# Side-chain changes at the interface between an antibody Fv and an Actinomycetes protein

The target was an unannotated protein from an Actinomycetes bacterium.

Target sequence: MAIIKSVLPIIQERIAKLSEVPQMVKFLFGETIEIDSESKAKISDDVSKDVLRKSLAALAPLTVWSHDSIDAALRTVLIDEMGLKPRIAFGAVRIAVTGSHISPPLFESMELLGKDRALTRIKNAI

Starting antibody Fv: VH: DVQLQESGPGLVKPSQSLSLTCSVTGYSITGEVQWNWIRQFPGNKLEWMGYISHVGYTYYNPSLKNRVSITRDTSKNQFFLKLNSVTAEDTARYYCTRDDDGLDYWGQGTLVTVSA VL: DIVMTQSQKFMSTSVGDRVSITCKASQNINNFLAWYQQKPGQSPKLLIYSASTRHTGVPDRFTGSGSGTDFTLTINNMKSEDLADYFCQQDLMATLTFGAGTKLELK

Computed backbone of the complex, before any changes:
Amino acid sequence: MAIIKSVLPIIQERIAKLSEVPQMVKFLFGETIEIDSESKAKISDDVSKDVLRKSLAALAPLTVWSHDSIDAALRTVLIDEMGLKPRIAFGAVRIAVTGSHISPPLFESMELLGKDRALTRIKNAI
Amino acid sequence: DVQLQESGPGLVKPSQSLSLTCSVTGYSITGEVQWNWIRQFPGNKLEWMGYISHVGYTYYNPSLKNRVSITRDTSKNQFFLKLNSVTAEDTARYYCTRDDDGLDYWGQGTLVTVSA
Amino acid sequence: DIVMTQSQKFMSTSVGDRVSITCKASQNINNFLAWYQQKPGQSPKLLIYSASTRHTGVPDRFTGSGSGTDFTLTINNMKSEDLADYFCQQDLMATLTFGAGTKLELK
Repeated sequence: MAIIKSVLPIIQERIAKLSEVPQMVKFLFGETIEIDSESKAKISDDVSKDVLRKSLAALAPLTVWSHDSIDAALRTVLIDEMGLKPRIAFGAVRIAVTGSHISPPLFESMELLGKDRALTRIKNAI
Repeated sequence: DVQLQESGPGLVKPSQSLSLTCSVTGYSITGEVQWNWIRQFPGNKLEWMGYISHVGYTYYNPSLKNRVSITRDTSKNQFFLKLNSVTAEDTARYYCTRDDDGLDYWGQGTLVTVSA
Repeated sequence: DIVMTQSQKFMSTSVGDRVSITCKASQNINNFLAWYQQKPGQSPKLLIYSASTRHTGVPDRFTGSGSGTDFTLTINNMKSEDLADYFCQQDLMATLTFGAGTKLELK
């Protein structure tokens, strides 16, 4: 209940009905995540795997776990250095962390999830 | 139904700035996609100029160096192109596009001629 | 930048033919390739994304194939409305790059 109250401000514009809230935020309630088969196929290619490895390396040393610091670290490595389209870069991370290609805003979701769980999920998706 | 429409002056003098507007209907420019400017030269060559993201982050073609800027007005659902210090080589048809899975929506394009 | 090469600028064809247009990328782009059709006086239109996925509304006679560096757009049972310029585009890097185009003409 407390987690749902914290997430409502970040998902309000993305939901059409209150019945969508449980599925939209299901990823916040477990240590691990199951990635649906459609989404798993989308991150099986070499580029997606490289994205996940580079993301793990960029996020691991962060001492401040906020949506701003997560955004800056991932943008630096995936967009500025790798030069990837944002949809490809952040899409792979979104699937790894939330289990689906559709989720609440990614960096805010990762902030709420916490560093340890976010990194574990990225590592497990590689 | 998503529609994009370019507008702006069709004739620009050398050394001045080219300014164009893309008006978007049927979809919010704050939706999780990228909004691009692409131009097509005489002879049909296509060149990507840059994008503005759904949150306002910009990325530009390095070949245009610091001549290009892209901005937006979310209240009007519009985004804009500015290209500084134009020459005759900037004469082209300018398109705004949406990038989702591919460049799925294009405006009709507007011809901009750079001539003294 | 990733250079996209369409080695044939022009292709002569007839209604009913099977036509194959090729595109080569200067480096591995996996399946991140799109094809566009541009008819005279019109904007480009997305045909294929992810190398082989047809965009909504694109007829079945258009098929895309290939991965890595070598890609093909095939038009089966070519129709007069398919006379157009065709462009490939790498869809991997943020700096998008296009082939120079292939124009289909009647024999």

All structures and binding effects described here were predicted by computation, and none was measured.

## Heavy-chain contacts with the target's arginines

The first step was heavy Tyr57→Phe (numbering is sequential along each chain), in CDR-H2, where the tyrosine lay against target Arg75. The variant was expected to bind about as well as the starting design, which remained the reference, the design on which each change was made and judged. Phenylalanine also rested on Arg75, suggesting that the ring sufficed for this contact.

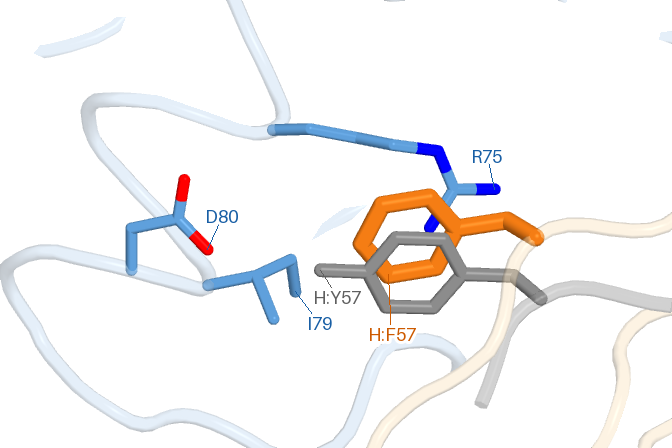
Heavy Tyr57→Phe near target Arg75, Ile79 and Asp80, with the old side chain gray, the new one orange and target residues blue. Only one of the repeated predictions is pictured each time, with dashes for its possible hydrogen bonds; some don't hold up in repeat predictions, and the text doesn't count them.

The next step combined heavy Glu32→Asp/light Met93→Ser. In CDR-H1, Glu32 lay against target Arg14 and formed salt bridges with it and target Arg94, while Met93 in CDR-L3 touched target Gly83. A far weaker binder was predicted, and the pair was dropped. The variant could not be placed reliably on the target. Either shorter side chain may have failed to reach its partners, but their effects could not be separated.

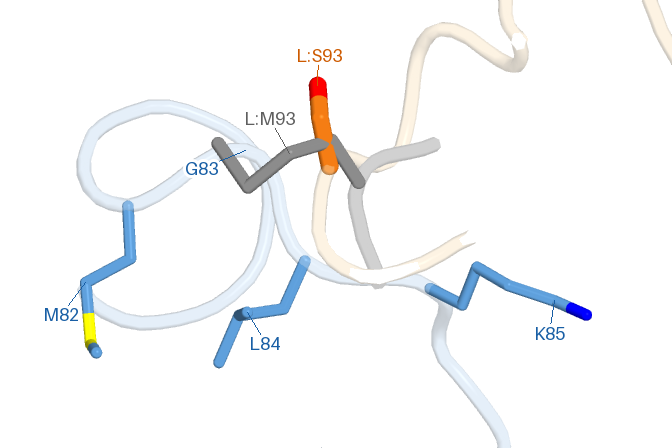
Light Met93→Ser, superimposed on the reference pose, beside target Met82, Gly83, Leu84 and Lys85.

## The light-chain loops

Light Ala94→Glu altered a CDR-L3 residue whose backbone was hydrogen-bonded to that of target Gly83. This design was expected to be a much weaker binder than the reference and was set aside. No dependable binding geometry emerged, although a long, charged side chain would plausibly fit poorly where the backbones came so close.

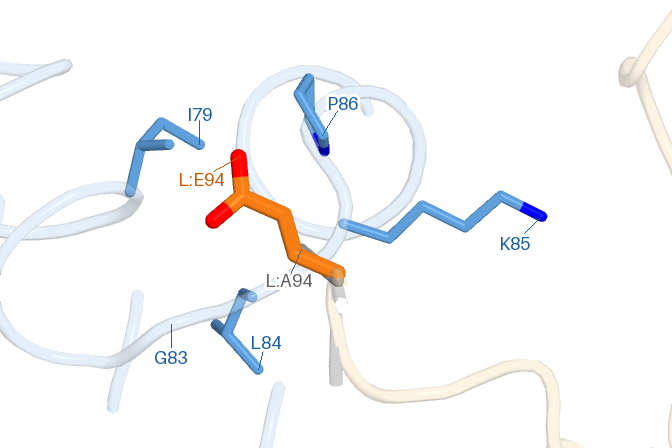
Light Ala94→Glu with target Ile79, Gly83, Leu84, Lys85 and Pro86.

In CDR-L1, light Asn30→Phe replaced a residue that only grazed target Asp45, Asp46 and Val47. The prediction was for a weaker binder, so asparagine stayed. The ring settled against Asp45 and Val47, but light Asp91 lost its salt bridge to target Arg87. That loss, or the cost of shielding an acidic patch from water, may have outweighed the added packing.

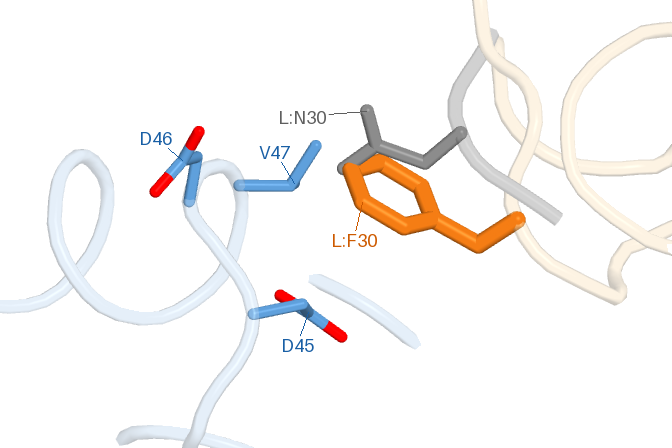
Light Asn30→Phe beside target Asp45, Asp46 and Val47.

Light Met93→Glu then changed only the methionine that touched target Gly83. The resulting design was expected to be a far weaker binder and was not kept. Its position on the target was too uncertain to assign contacts. Both replacements tried here were polar, which was consistent with a preference for a hydrophobic side chain.

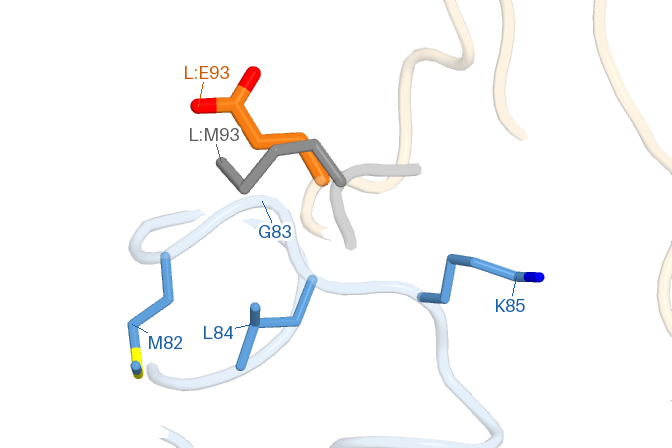
Light Met93→Glu, overlaid on the reference pose, with target Met82, Gly83, Leu84 and Lys85.

## CDR-H2 and CDR-H3

Heavy Ser53→Asp introduced a charge at a CDR-H2 position that had no consistent contact with the target. The variant was expected to be a stronger binder and became the reference. Asp53 formed a salt bridge with target Arg75, while target Arg87 gained a bridge to heavy Asp100 and lost the one to light Asp91. The likeliest benefit was the pairing of Arg75 with a carboxylate, which serine could not supply.

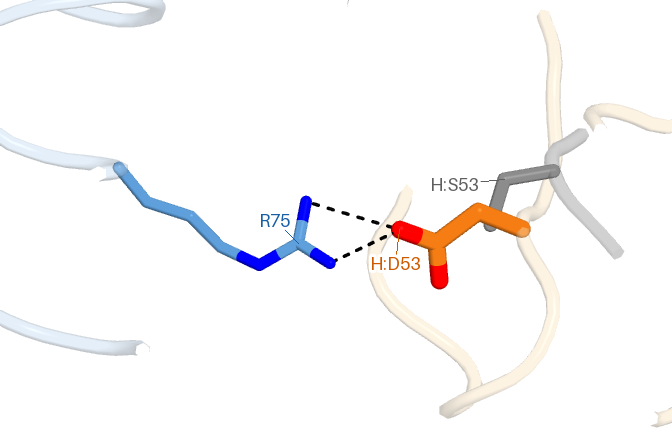
Heavy Ser53→Asp and target Arg75.

Heavy Asp100→Glu lengthened a CDR-H3 residue that held target Arg87 through a backbone hydrogen bond and a salt bridge. Predicted binding was essentially unchanged, and the reference stood. Glutamate kept the hydrogen bond but lay against Arg87 without the salt bridge, and heavy Glu32 lost its packing against target Arg14. The new contact may have roughly offset these losses.

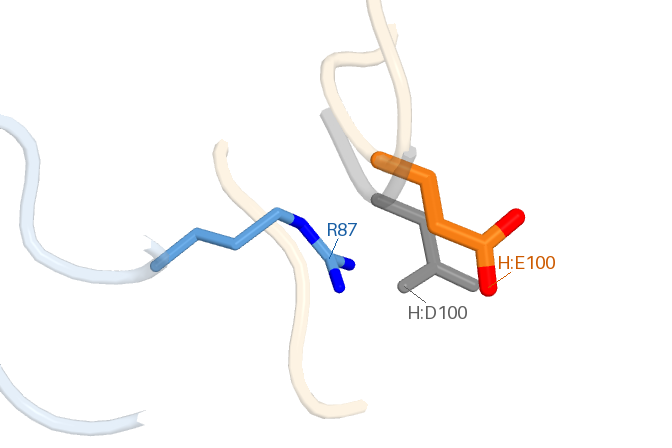
Heavy Asp100→Glu and target Arg87.

The following step, heavy Tyr51→Leu/heavy Asp99→Pro, replaced a CDR-H2 ring resting on target Pro86 and a CDR-H3 carboxylate paired with target Lys85. A weaker binder was expected, and neither change was retained. Neither new residue engaged the target consistently. Lost packing, lost charge pairing or proline's constraint on the loop could each have contributed.

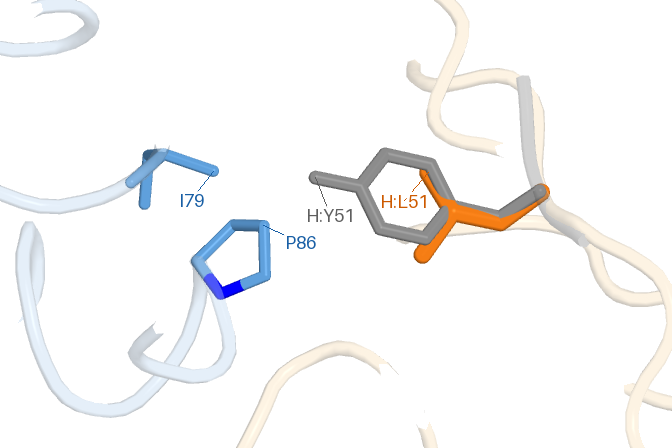
Heavy Tyr51→Leu near target Ile79 and Pro86.

Heavy Asp99→Tyr exchanged the same partner of target Lys85 for an aromatic residue. This variant was predicted to be a much weaker binder than the reference and was discarded. Modelling yielded no trustworthy complex, so the cause could only be inferred: tyrosine removed the charge and may also have crowded the site.

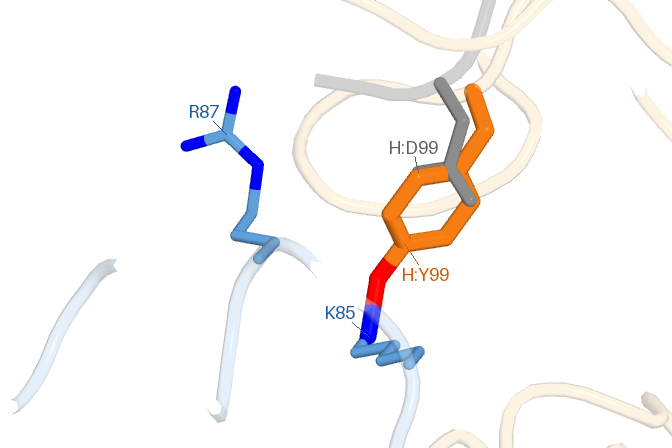
Heavy Asp99→Tyr with target Lys85 and Arg87.

With heavy Asp99→Asn, the carboxylate that bridged to target Lys85 became an amide of similar size. The expectation was a weaker binder, and aspartate was retained. Asparagine hydrogen-bonded to Lys85, as did the backbone of heavy Asp100, while heavy Glu32 lost its packing against target Arg14. Neutral hydrogen bonds apparently could not replace the charge, a reading consistent with every substitution tried at this position.

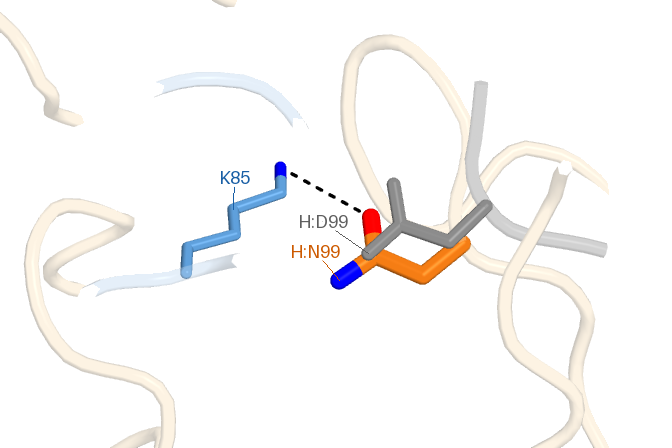
Heavy Asp99→Asn and target Lys85.

In CDR-H2, heavy Asp53→Arg/heavy Tyr59→Trp changed the salt-bridge partner of target Arg75 and a ring that touched target Ile79. Together they gave what was expected to be a far weaker binder, leaving the reference in place. Arg53 lay against target Pro86 with no bridge to Arg75, Trp59 still touched Ile79, and heavy Tyr57 lost a hydrogen bond to target Asp80. Charge reversal near Arg75 was a plausible cause, although the larger ring could not be excluded.

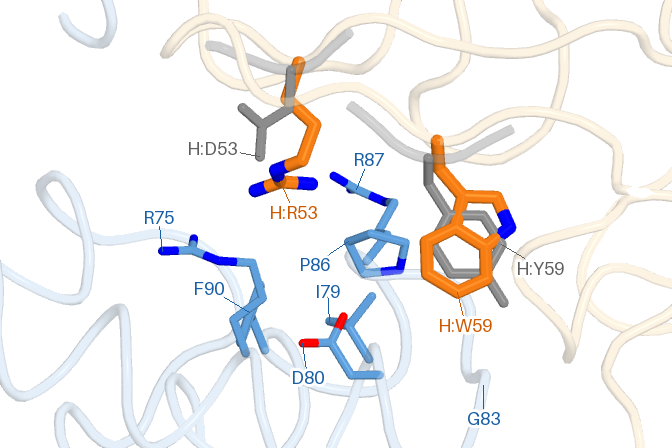
Heavy Asp53→Arg/heavy Tyr59→Trp among target residues including Arg75, Ile79, Asp80 and Pro86.

## Around target Gly83 to Ile88

Light Phe32→Ile replaced the CDR-L1 ring that leaned on target Ile88. The design was expected to be a comparable binder, and the reference kept phenylalanine. Isoleucine still touched Ile88, suggesting that this hydrophobic contact did not require a ring. Elsewhere, heavy Asp100 lost its salt bridge to target Arg87 and light Leu92 its contact with target Val47, at no evident net cost.

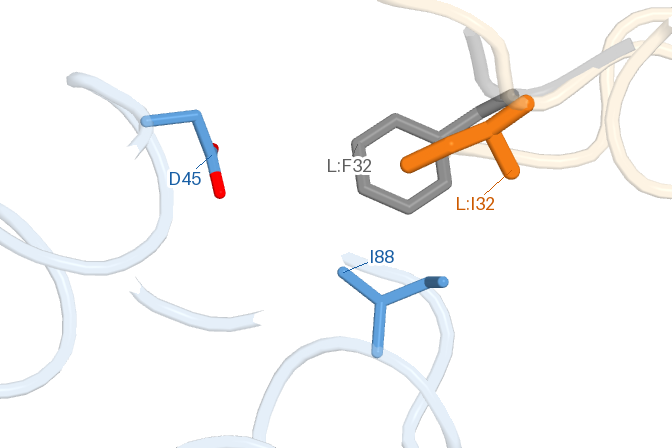
Light Phe32→Ile near target Asp45 and Ile88.

Heavy Gly31→Asn/light Ala94→Ser involved a CDR-H1 glycine with no persistent target contact and the alanine whose backbone bonded to target Gly83. A stronger binder was predicted, and both changes entered the reference. Ser94 preserved the backbone bond and added a hydrogen bond to the backbone of target Leu84. Asn31 found no lasting partner on the target, and heavy Glu32 lost its packing against target Arg14. A small hydroxyl group may have suited a site that glutamate did not, but neither change was tested alone, so the credit could not be assigned.

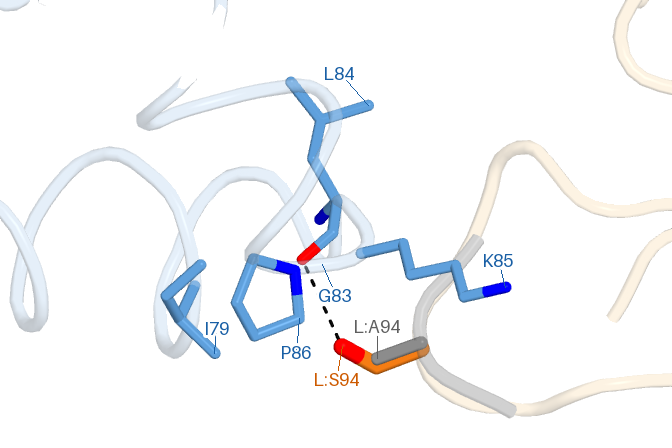
Light Ala94→Ser with target Ile79, Gly83, Leu84, Lys85 and Pro86.

Heavy Gln34→Leu changed a CDR-H1 residue that rested on target Pro86. This variant was expected to be a stronger binder than the reference and replaced it. Leucine lay against both Pro86 and target Lys85, probably matching the proline ring and the lysine's hydrocarbon stem better than a polar amide had.

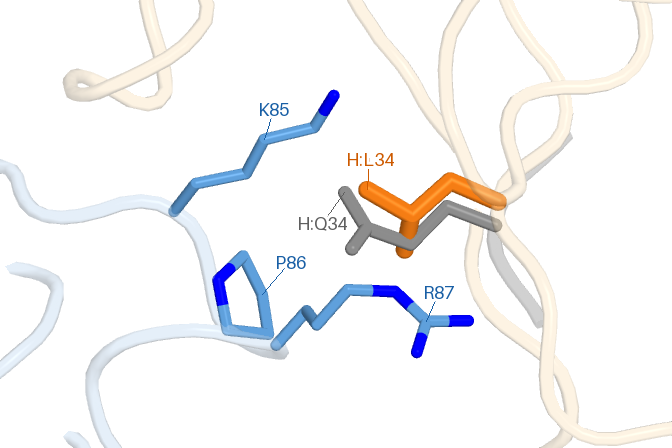
Heavy Gln34→Leu beside target Lys85, Pro86 and Arg87.

## The interface as a whole

The best design carried heavy Gly31→Asn/heavy Gln34→Leu/heavy Ser53→Asp/light Ala94→Ser and was expected to be a far stronger binder than the starting Fv. Its interface was modelled with confidence.

Final sequence: VH: DVQLQESGPGLVKPSQSLSLTCSVTGYSITNEVLWNWIRQFPGNKLEWMGYIDHVGYTYYNPSLKNRVSITRDTSKNQFFLKLNSVTAEDTARYYCTRDDDGLDYWGQGTLVTVSA VL: DIVMTQSQKFMSTSVGDRVSITCKASQNINNFLAWYQQKPGQSPKLLIYSASTRHTGVPDRFTGSGSGTDFTLTINNMKSEDLADYFCQQDLMSTLTFGAGTKLELK

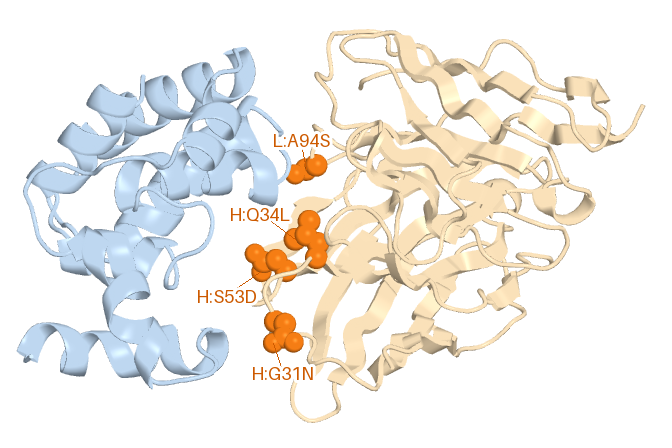
The final complex, with the target pale blue, the binder pale orange and side chains that differ from the start as orange spheres.

The predictions favored acidic side chains opposite the target's basic residues, most clearly heavy Asp53 at target Arg75 and heavy Asp99 at target Lys85. In the final model, light Asp91 also paired with Lys85, heavy Asp100 and Asp101 with target Arg87, and heavy Glu32 with target Arg14 and Arg94.

Among these charges, the models favored hydrophobic packing, with heavy Leu34 and Tyr51 over target Pro86, light Leu92 and Met93 against target Leu84, and the rings of heavy Tyr57 and Tyr59 against target Ile79. Phenylalanine served about equally well at heavy 57, as did isoleucine at light 32. CDR-L3 bonded to the backbone of target Gly83 to Lys85, where a small residue such as serine appeared to suit light 94.

The predictions argued against removing the charge at heavy 99, placing glutamate at light 93 or 94, and introducing phenylalanine at light 30. With less certainty, because the changes came in pairs, they also disfavored a positive charge at heavy 53 and shorter side chains at heavy 32 and heavy 51.